Mutating a minibinder against a bacterial ATP-binding protein

The target was a bacterial ATP-binding protein, possibly a single domain of it. Its site was a mostly helical surface, where leucines, isoleucines and aromatic side chains lay among polar and charged ones.

Target sequence: MGLAVSIIHHEFNSTVRSIRTSLRDLKAWSEINEDLDGVYNNIKVNFEHLDGYLNLFTPLNRRLQRKKEEINLLEIKSFLIDLFKNRMDRHEISFKHTNGYSKGKLYGFRSSFYPVFVNVIDNAIYWLNESNIGNKTIRLHADDSGAVYISNNGSEIDARDRERIFSLGFSRKQNGRGMGLHISNEALEKIGYKLSLDEPRDGSTVTFKISMVEE

Starting binder, 71 residues: NDDDDEEQASVIDAIYNAPTISTALVLFSRALRLFFRTGGDPDFLRLIEDAGVKMVMDVQRALANGDDDDQ

This is the structural model for those sequences.
Amino acid sequence: MGLAVSIIHHEFNSTVRSIRTSLRDLKAWSEINEDLDGVYNNIKVNFEHLDGYLNLFTPLNRRLQRKKEEINLLEIKSFLIDLFKNRMDRHEISFKHTNGYSKGKLYGFRSSFYPVFVNVIDNAIYWLNESNIGNKTIRLHADDSGAVYISNNGSEIDARDRERIFSLGFSRKQNGRGMGLHISNEALEKIGYKLSLDEPRDGSTVTFKISMVEE
Amino acid sequence: NDDDDEEQASVIDAIYNAPTISTALVLFSRALRLFFRTGGDPDFLRLIEDAGVKMVMDVQRALANGDDDDQ
Repeated sequence: MGLAVSIIHHEFNSTVRSIRTSLRDLKAWSEINEDLDGVYNNIKVNFEHLDGYLNLFTPLNRRLQRKKEEINLLEIKSFLIDLFKNRMDRHEISFKHTNGYSKGKLYGFRSSFYPVFVNVIDNAIYWLNESNIGNKTIRLHADDSGAVYISNNGSEIDARDRERIFSLGFSRKQNGRGMGLHISNEALEKIGYKLSLDEPRDGSTVTFKISMVEE
Repeated sequence: NDDDDEEQASVIDAIYNAPTISTALVLFSRALRLFFRTGGDPDFLRLIEDAGVKMVMDVQRALANGDDDDQ
């Protein structure tokens, strides 16, 4: 039996504030104890993701989530900037989008798409930080068919892992970070979309594609 | 010491077995405060990190399969 989840963020504002205070204290600890710096950053990032989900989907969206809607891709990028900008700046990652992306749209629920983008971007930042490349880049693109592409120039995905990266068992090896890819694909399938790996594009080594499943 | 170790293990187990995300958040906050109160043990902090990852994964799964929670 999985965990039963009820997202009631506004009822737990004092708990969230207490965690933020503890994270500020932990930050001070990590600045004088290098062994803890990586652990602190991982805890902070995970909590920021959780807090972002709770903030996005709690106050007004309960009334609005009854219907599928058209979602502007630029709104999603704005949310991702709010969530990840400090982390991207710290790791010197460039976060770009194309004109096609700025005009692009998805059709569905915000609760279906936002976690997918968060998950893919979080993975991209992690893999870029593991690489020794210069000019670390995450690029957002959308084509005229409505497919959305999320690319980075980090480490290549091993050919044997390209199919497995979406499996539940693979995510355990990635310290939990890969679990989101499996869950993301499940969520998209429910609304007629899929998450897949696409061919590398010019200047990138990894490209994820969000597209409608063909009838 | 042994009392601290038992309290640390107990709160970690409680996070993993929490019936709701709200309960897990309260317990996660308690774990962070316990880390400071029990001397800042790096091994305990790594357990807190792992519990945090599990919490994020549980929320992502619930959001992806929201129909299960609504039924």

The starting design met the site mainly through its helices 2 and 3. A script chose the mutations, and each variant was built on the best design so far, called the working design. All structures and binding outcomes here were computed predictions, and none was measured in an assay.

1. T20W, I21Y, F36L and L63W: a far worse binder, by prediction. Binder loop residue T20 and helix 2 residue I21 had only grazed the target, while F36 had rested on target D25 and L26, and L63, in helix 3, on target Y53. The variant could not be placed reliably. The added aromatic bulk may have crowded the interface, but no single mutation could be blamed. The starting design stayed.

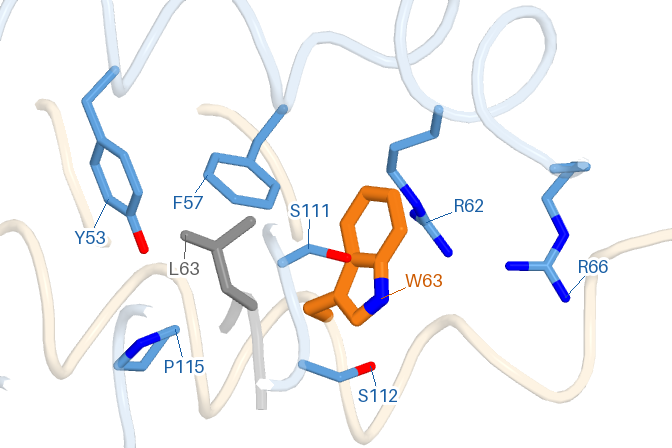
L63W near target Y53, F57, S111 and P115, with the old side chain gray, the new one orange and target residues blue. Here and below, any dashes link polar atoms that lie close in one sampled model; a bond that most other predictions lack is treated as absent in the text.

2. Looked at P42A and V53I, both in helix 3. Predicted call: reduced binding. Binder P42 had sat against target L36, which alanine hardly reached. V53 had lain against target G176, whereas isoleucine only brushed target N46. The binder shifted, bringing its V59 onto target F57 and taking its M57 off target M179. Weaker packing at both mutated positions may have let it slide. Neither mutation was kept.

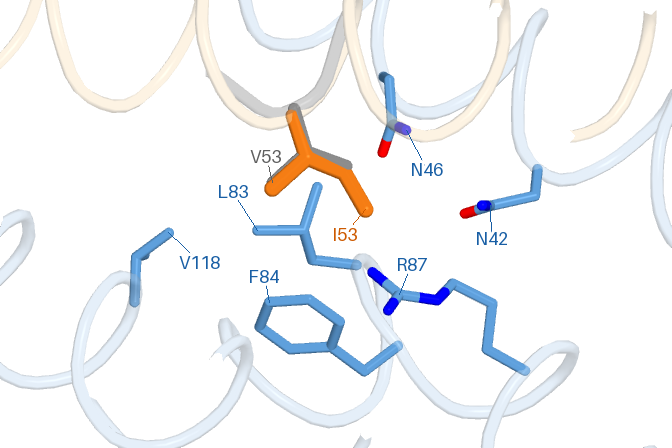
V53I near target N42 and N46, with the old binder laid onto the new pose.

3. As a result of L25K, F35V, I48V and L63A, much of the predicted affinity was lost. No dependable binding mode emerged. Binder L25, in helix 2, had lightly touched a largely nonpolar patch including target I19, F47 and L50, probably a poor place for a lysine charge. Shortening F35 and L63 likely removed packing against target L26, W29 and Y53. I48 had only skimmed target I43. The variant was dropped.

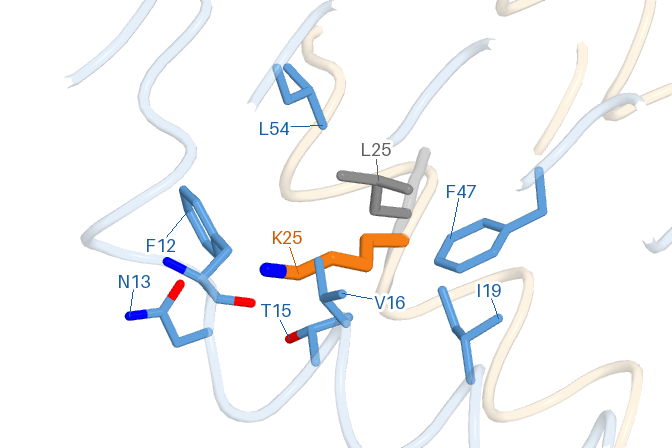
L25K near target F12, I19, F47 and L54, with the variant overlaid on the earlier pose.

4. Swapping in P19V, L32Y, R33Q and A62F left a much weaker predicted binder. Its position on the target was uncertain. In helix 2, L32 had lain against target S22 and R33 had hydrogen-bonded to target S18; tyrosine may have been too large, and glutamine too short. Binder P19 and A62 had made little or no steady contact. The working design was unchanged.

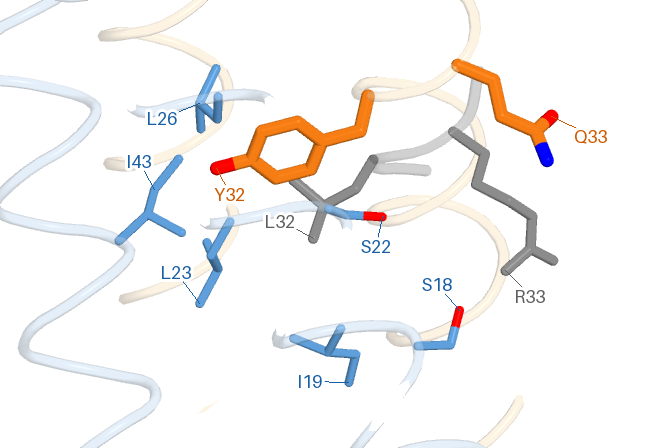
L32Y and R33Q near target S18, I19, S22 and L26, with the variant overlaid on the earlier pose.

5. F35H, L45M, V53A and L63D: a far worse binder in the prediction. The model found no trustworthy pose. Binder L45, in helix 3, had nestled among target L26, L36, V39 and I43, with F35 covering target L26 and W29. A polar histidine and a flexible methionine may have fitted this greasy patch poorly. The variant also put a charge where L63 had met target Y53 and trimmed V53 beside target G176. It was discarded.

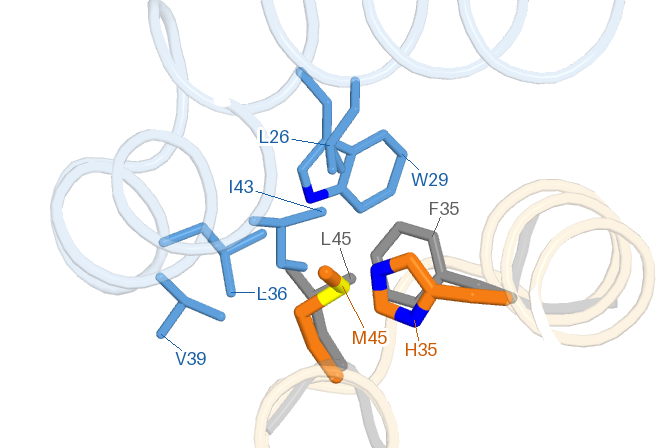
L45M and F35H near target L26, W29, V39 and I43, with the variant overlaid on the earlier pose.

6. Looked at F36L and D69R. Predicted call: reduced binding. At the end of the binder's helix 2 contacts, leucine kept phenylalanine's partners, target D25 and L26, and added target W29. Loop position 69 made no steady contact with either side chain. The pose shifted and helix 2 picked up packing on target F12, T15 and L23, so the contacts did not explain the decline. Neither mutation was retained.

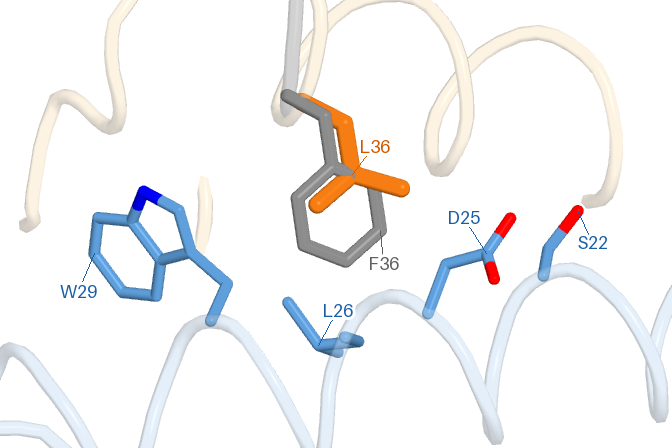
F36L near target S22, D25, L26 and W29, with the old binder laid onto the new pose.

7. As a result of E49S and V53S, predicted affinity was gained. In helix 3, S49 kept the glutamate's hydrogen bond to target N42 and its contact with target I43, while giving up target V39. S53 traded valine's contact with target G176 for a hydrogen bond to target N46 and packing against target R177. Small hydroxyl side chains seemed to suit these asparagines, whose amides can both donate and accept hydrogen bonds. The pair became part of the working design.

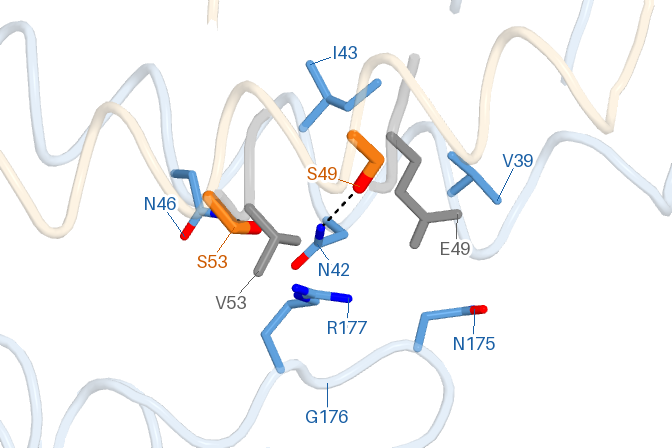
E49S and V53S near target N42, I43, N46 and R177.

8. Swapping in L32W and V59Q left the design a much weaker binder, as modelled. It no longer docked convincingly. Tryptophan put a large double ring where binder L32 had met target S22, and glutamine put a polar amide where V59, in helix 3, had met target L50. Crowding or burial of a polar group could each account for the result. Both were rejected.

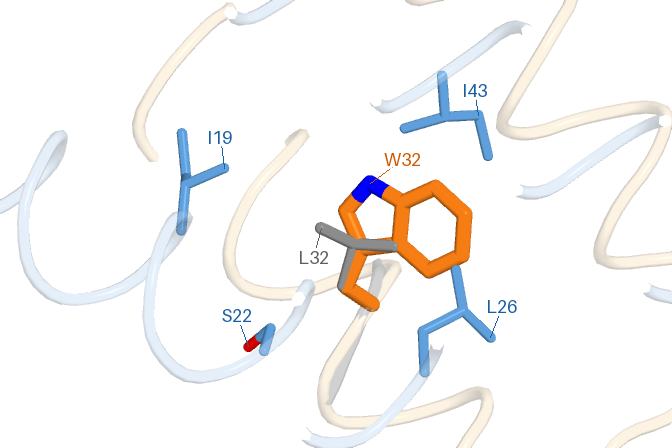
L32W near target I19, S22, L26 and I43, with the variant overlaid on the earlier pose.

9. S29N and G66D: a better predicted binder. In helix 2, S29 had hydrogen-bonded to target S18; the longer asparagine bonded to target S22 instead and lay against target S18 and I19. In the loop after helix 3, a backbone hydrogen bond from G66 to target R66 gave way to a salt bridge between D66 and target R62. Binder R33 also left target S18 to bond with target S22 and pair with target D25. These polar links plausibly outweighed the packing lost at target R177, and both mutations were carried forward.

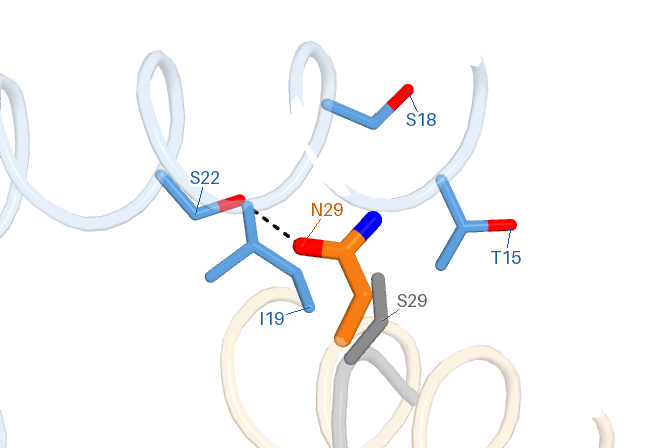
S29N near target T15, S18, I19 and S22.

10. Looked at N29L and M57Y. Predicted call: reduced binding. Leucine kept the packing against target S18 and I19 but could not hydrogen-bond to target S22, and binder R33 lost its links to target S22 and D25. In helix 3, tyrosine met target M179 and I183 just as methionine had. The loss of polar contacts along helix 2 was a likely cause, though it was not isolated. The working design stood.

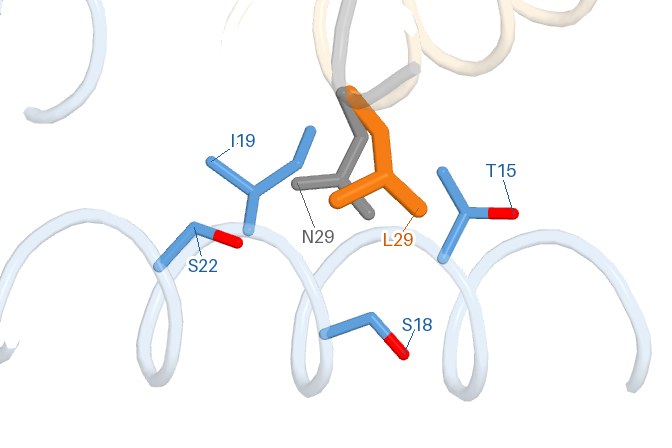
N29L near target T15, S18, I19 and S22.

11. As a result of G52D and Q71L, predicted affinity was neither gained nor lost to any clear degree. Binder G52, in helix 3, had scarcely reached target N46, while aspartate pressed against it and formed a hydrogen bond. The terminal residue 71 stayed peripheral. Binder R61 gained a salt bridge to target E186, but binder D67 lost target F109 and S111, so the changes may have cancelled. The variant was not adopted.

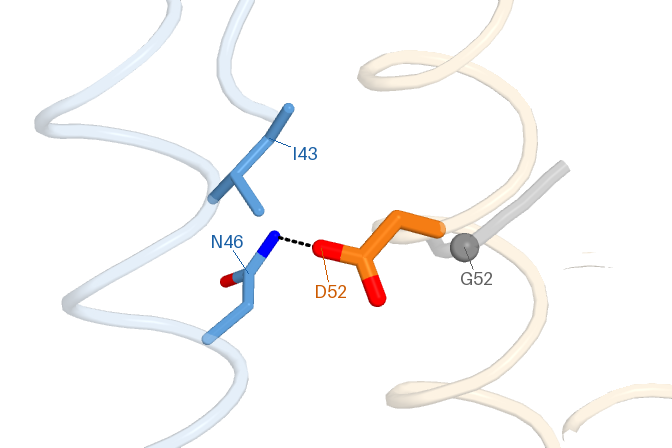
G52D near target I43 and N46.

12. Swapping in R46K and V56I left an about equally good predicted binder. Both were conservative changes in helix 3. Lysine kept the positive charge and, like arginine, only brushed target V39. Isoleucine kept valine's contact with target N46 and extended to target L50. There appeared to be room for the extra carbon but little benefit from it. The working design kept R46 and V56.

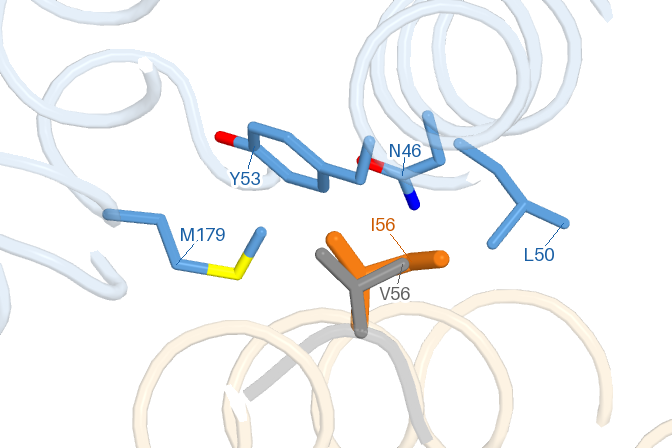
V56I near target N46, L50, Y53 and M179.

13. L32Y, F36Y, S53R and A64I: a far worse binder, as computed. No reliable complex formed in the model. Every mutation enlarged a side chain. Binder L32 and F36 had lain against target S22, with F36 also covering target D25, L26 and W29, and A64 had grazed target S111 and A187. Arginine replaced the serine bonded to target N46, bringing bulk and a like charge near target R177. Crowding was a plausible cause, and none was kept.

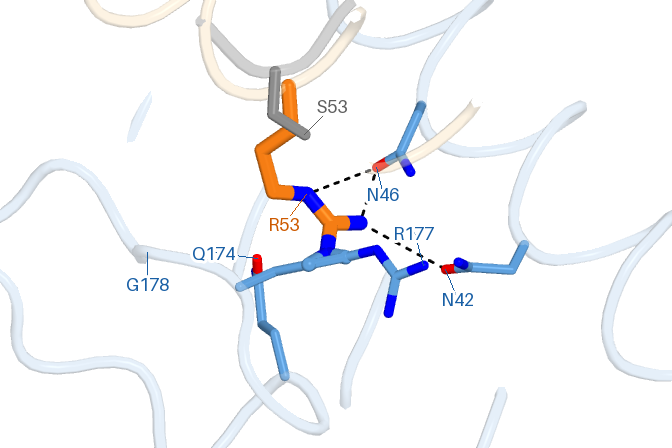
S53R near target N42, N46 and R177.

14. Looked at R33W and L45N. Predicted call: greatly reduced binding. The variant had no well-defined placement. Tryptophan could not reproduce the salt bridge from binder R33 to target D25, and displaced its hydrogen bond to target S22. Asparagine put a short polar group where L45 had filled the patch of target L26, L36, V39 and I43. Each mutation seemed mismatched to its surroundings, and both were set aside.

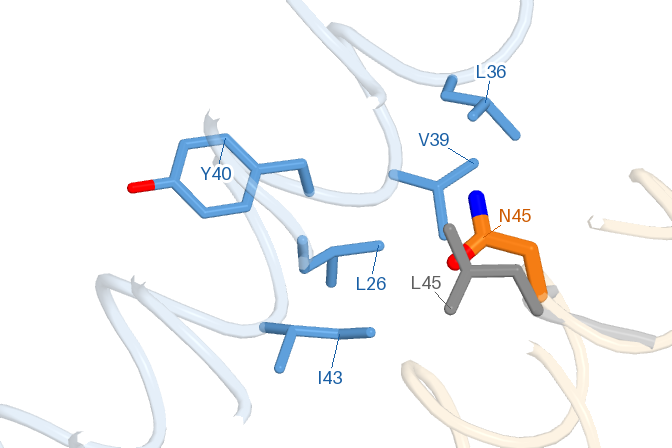
L45N near target L26, L36, V39 and I43, with the variant overlaid on the earlier pose.

15. As a result of S22V, L25V, L32F and D50Y, a large share of predicted affinity was lost. Binder V22 settled against target F12, but V25 exchanged leucine's contacts with target F12 and I19 for target T15. F32 reached beyond target S22 to L23, L26 and I43, and Y50, at a previously idle position, hydrogen-bonded to target R172. Meanwhile binder F28 lost target I19, and binder R33 lost target S22 and D25. The ring at 32 may have unseated its neighbors, though the contacts hardly explained so large a drop. The variant was dropped.

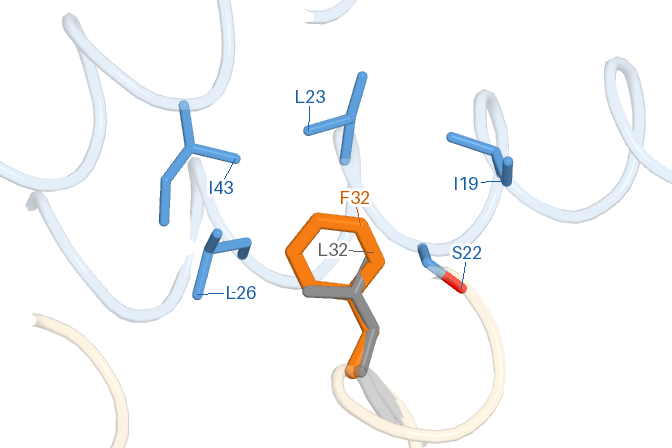
L32F near target S22, L23, L26 and I43.

16. Swapping in V26R, G52S, M57E and D68L left a stronger predicted binder. Binder E57 kept methionine's packing against target M179 and I183 and added a salt bridge to target R177. S52 hydrogen-bonded to target N46, although a similar bond from aspartate had brought no net gain in variant 11. Loop residue 68, formerly just grazing target F109, now lay against target R62 and bonded to it through the backbone. Position 26 still only skimmed target T15. Binder N29 moved its hydrogen bond from target S22 to S18, and binder R33 lost its bond to target S22. The new charge pair probably helped, but it was not tested alone. All four entered the working design.

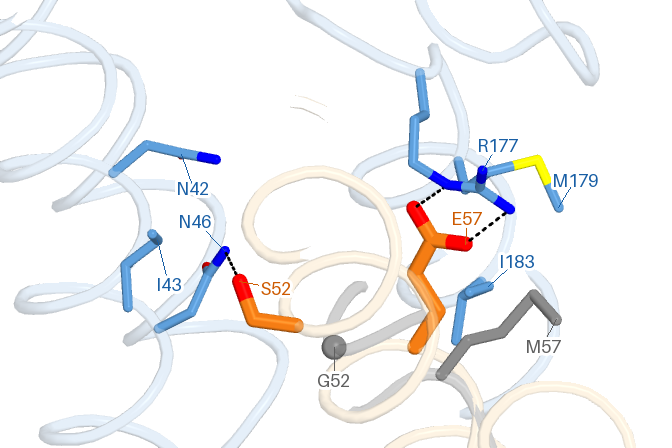
M57E and G52S near target N46, R177, M179 and I183.

17. Y16V, L25V, F36N and L45H: a worse predicted binder. Binder H45 touched target L36 and V39 but lost leucine's contacts with target L26, W29 and I43. N36 hydrogen-bonded to target W29 and the backbone of target S22, yet gave up target L26. V25 kept target F12 and added target L50, while position 16, in helix 1, lost a faint contact with target R177. The new hydrogen bonds apparently did not repay the lost nonpolar packing. The variant was not kept.

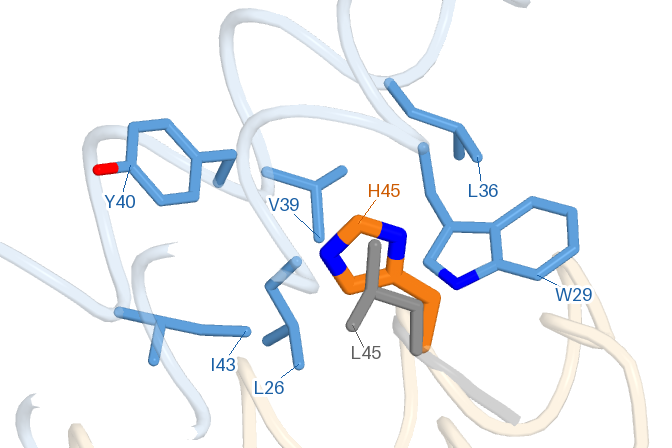
L45H near target L26, W29, L36, V39 and I43.

The best design was variant 16, carrying V26R, S29N, E49S, G52S, V53S, M57E, G66D and D68L. It was predicted to bind far better than the start, with a confidently modelled interface.

Final sequence: NDDDDEEQASVIDAIYNAPTISTALRLFNRALRLFFRTGGDPDFLRLISDASSKMVEDVQRALANDDLDDQ

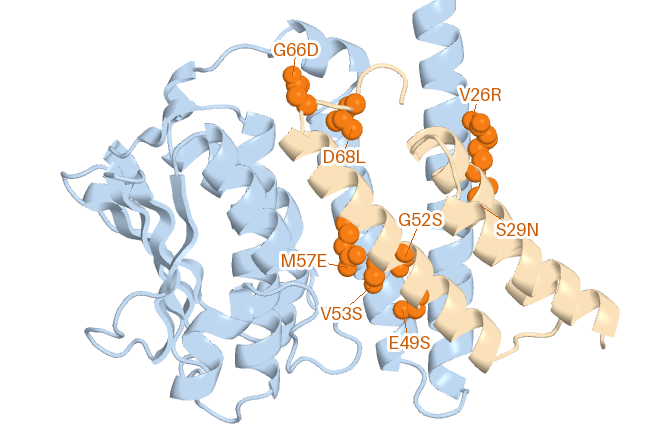
The whole final complex, with the target pale blue, the binder pale orange and side chains that differ from the start as orange spheres.

The predictions favored a nonpolar core on helices 2 and 3, with polar side chains placed where the target offered partners. Binder F35, F36 and L45 covered the patch around target L26 and W29, with L25 on target F12, F28 on target I19 and I43, and L32 on target S22. Further along, binder V56, V59 and L63 lay over target L50 and Y53, with isoleucine tolerated at 56.

For the polar contacts, the predictions favored serines at binder positions 49, 52 and 53, facing target N42 and N46, and asparagine at 29, beside target S18 and S22. Glutamate at 57 paired with target R177 while preserving nonpolar packing. Binder Q60 hydrogen-bonded to target Y53 and N119, N65 bonded to target K190, and L68 held the binder's tail against target R62.

The predictions went against variants with an aromatic ring at binder position 32, a larger side chain than serine at 53, polar replacements at 35, 36, 45, 59 or 63, or the loss of leucine at 25, 45 or 63. Because mutations always came in groups, these preferences were inferences, and extra contacts alone did not ensure better predicted binding.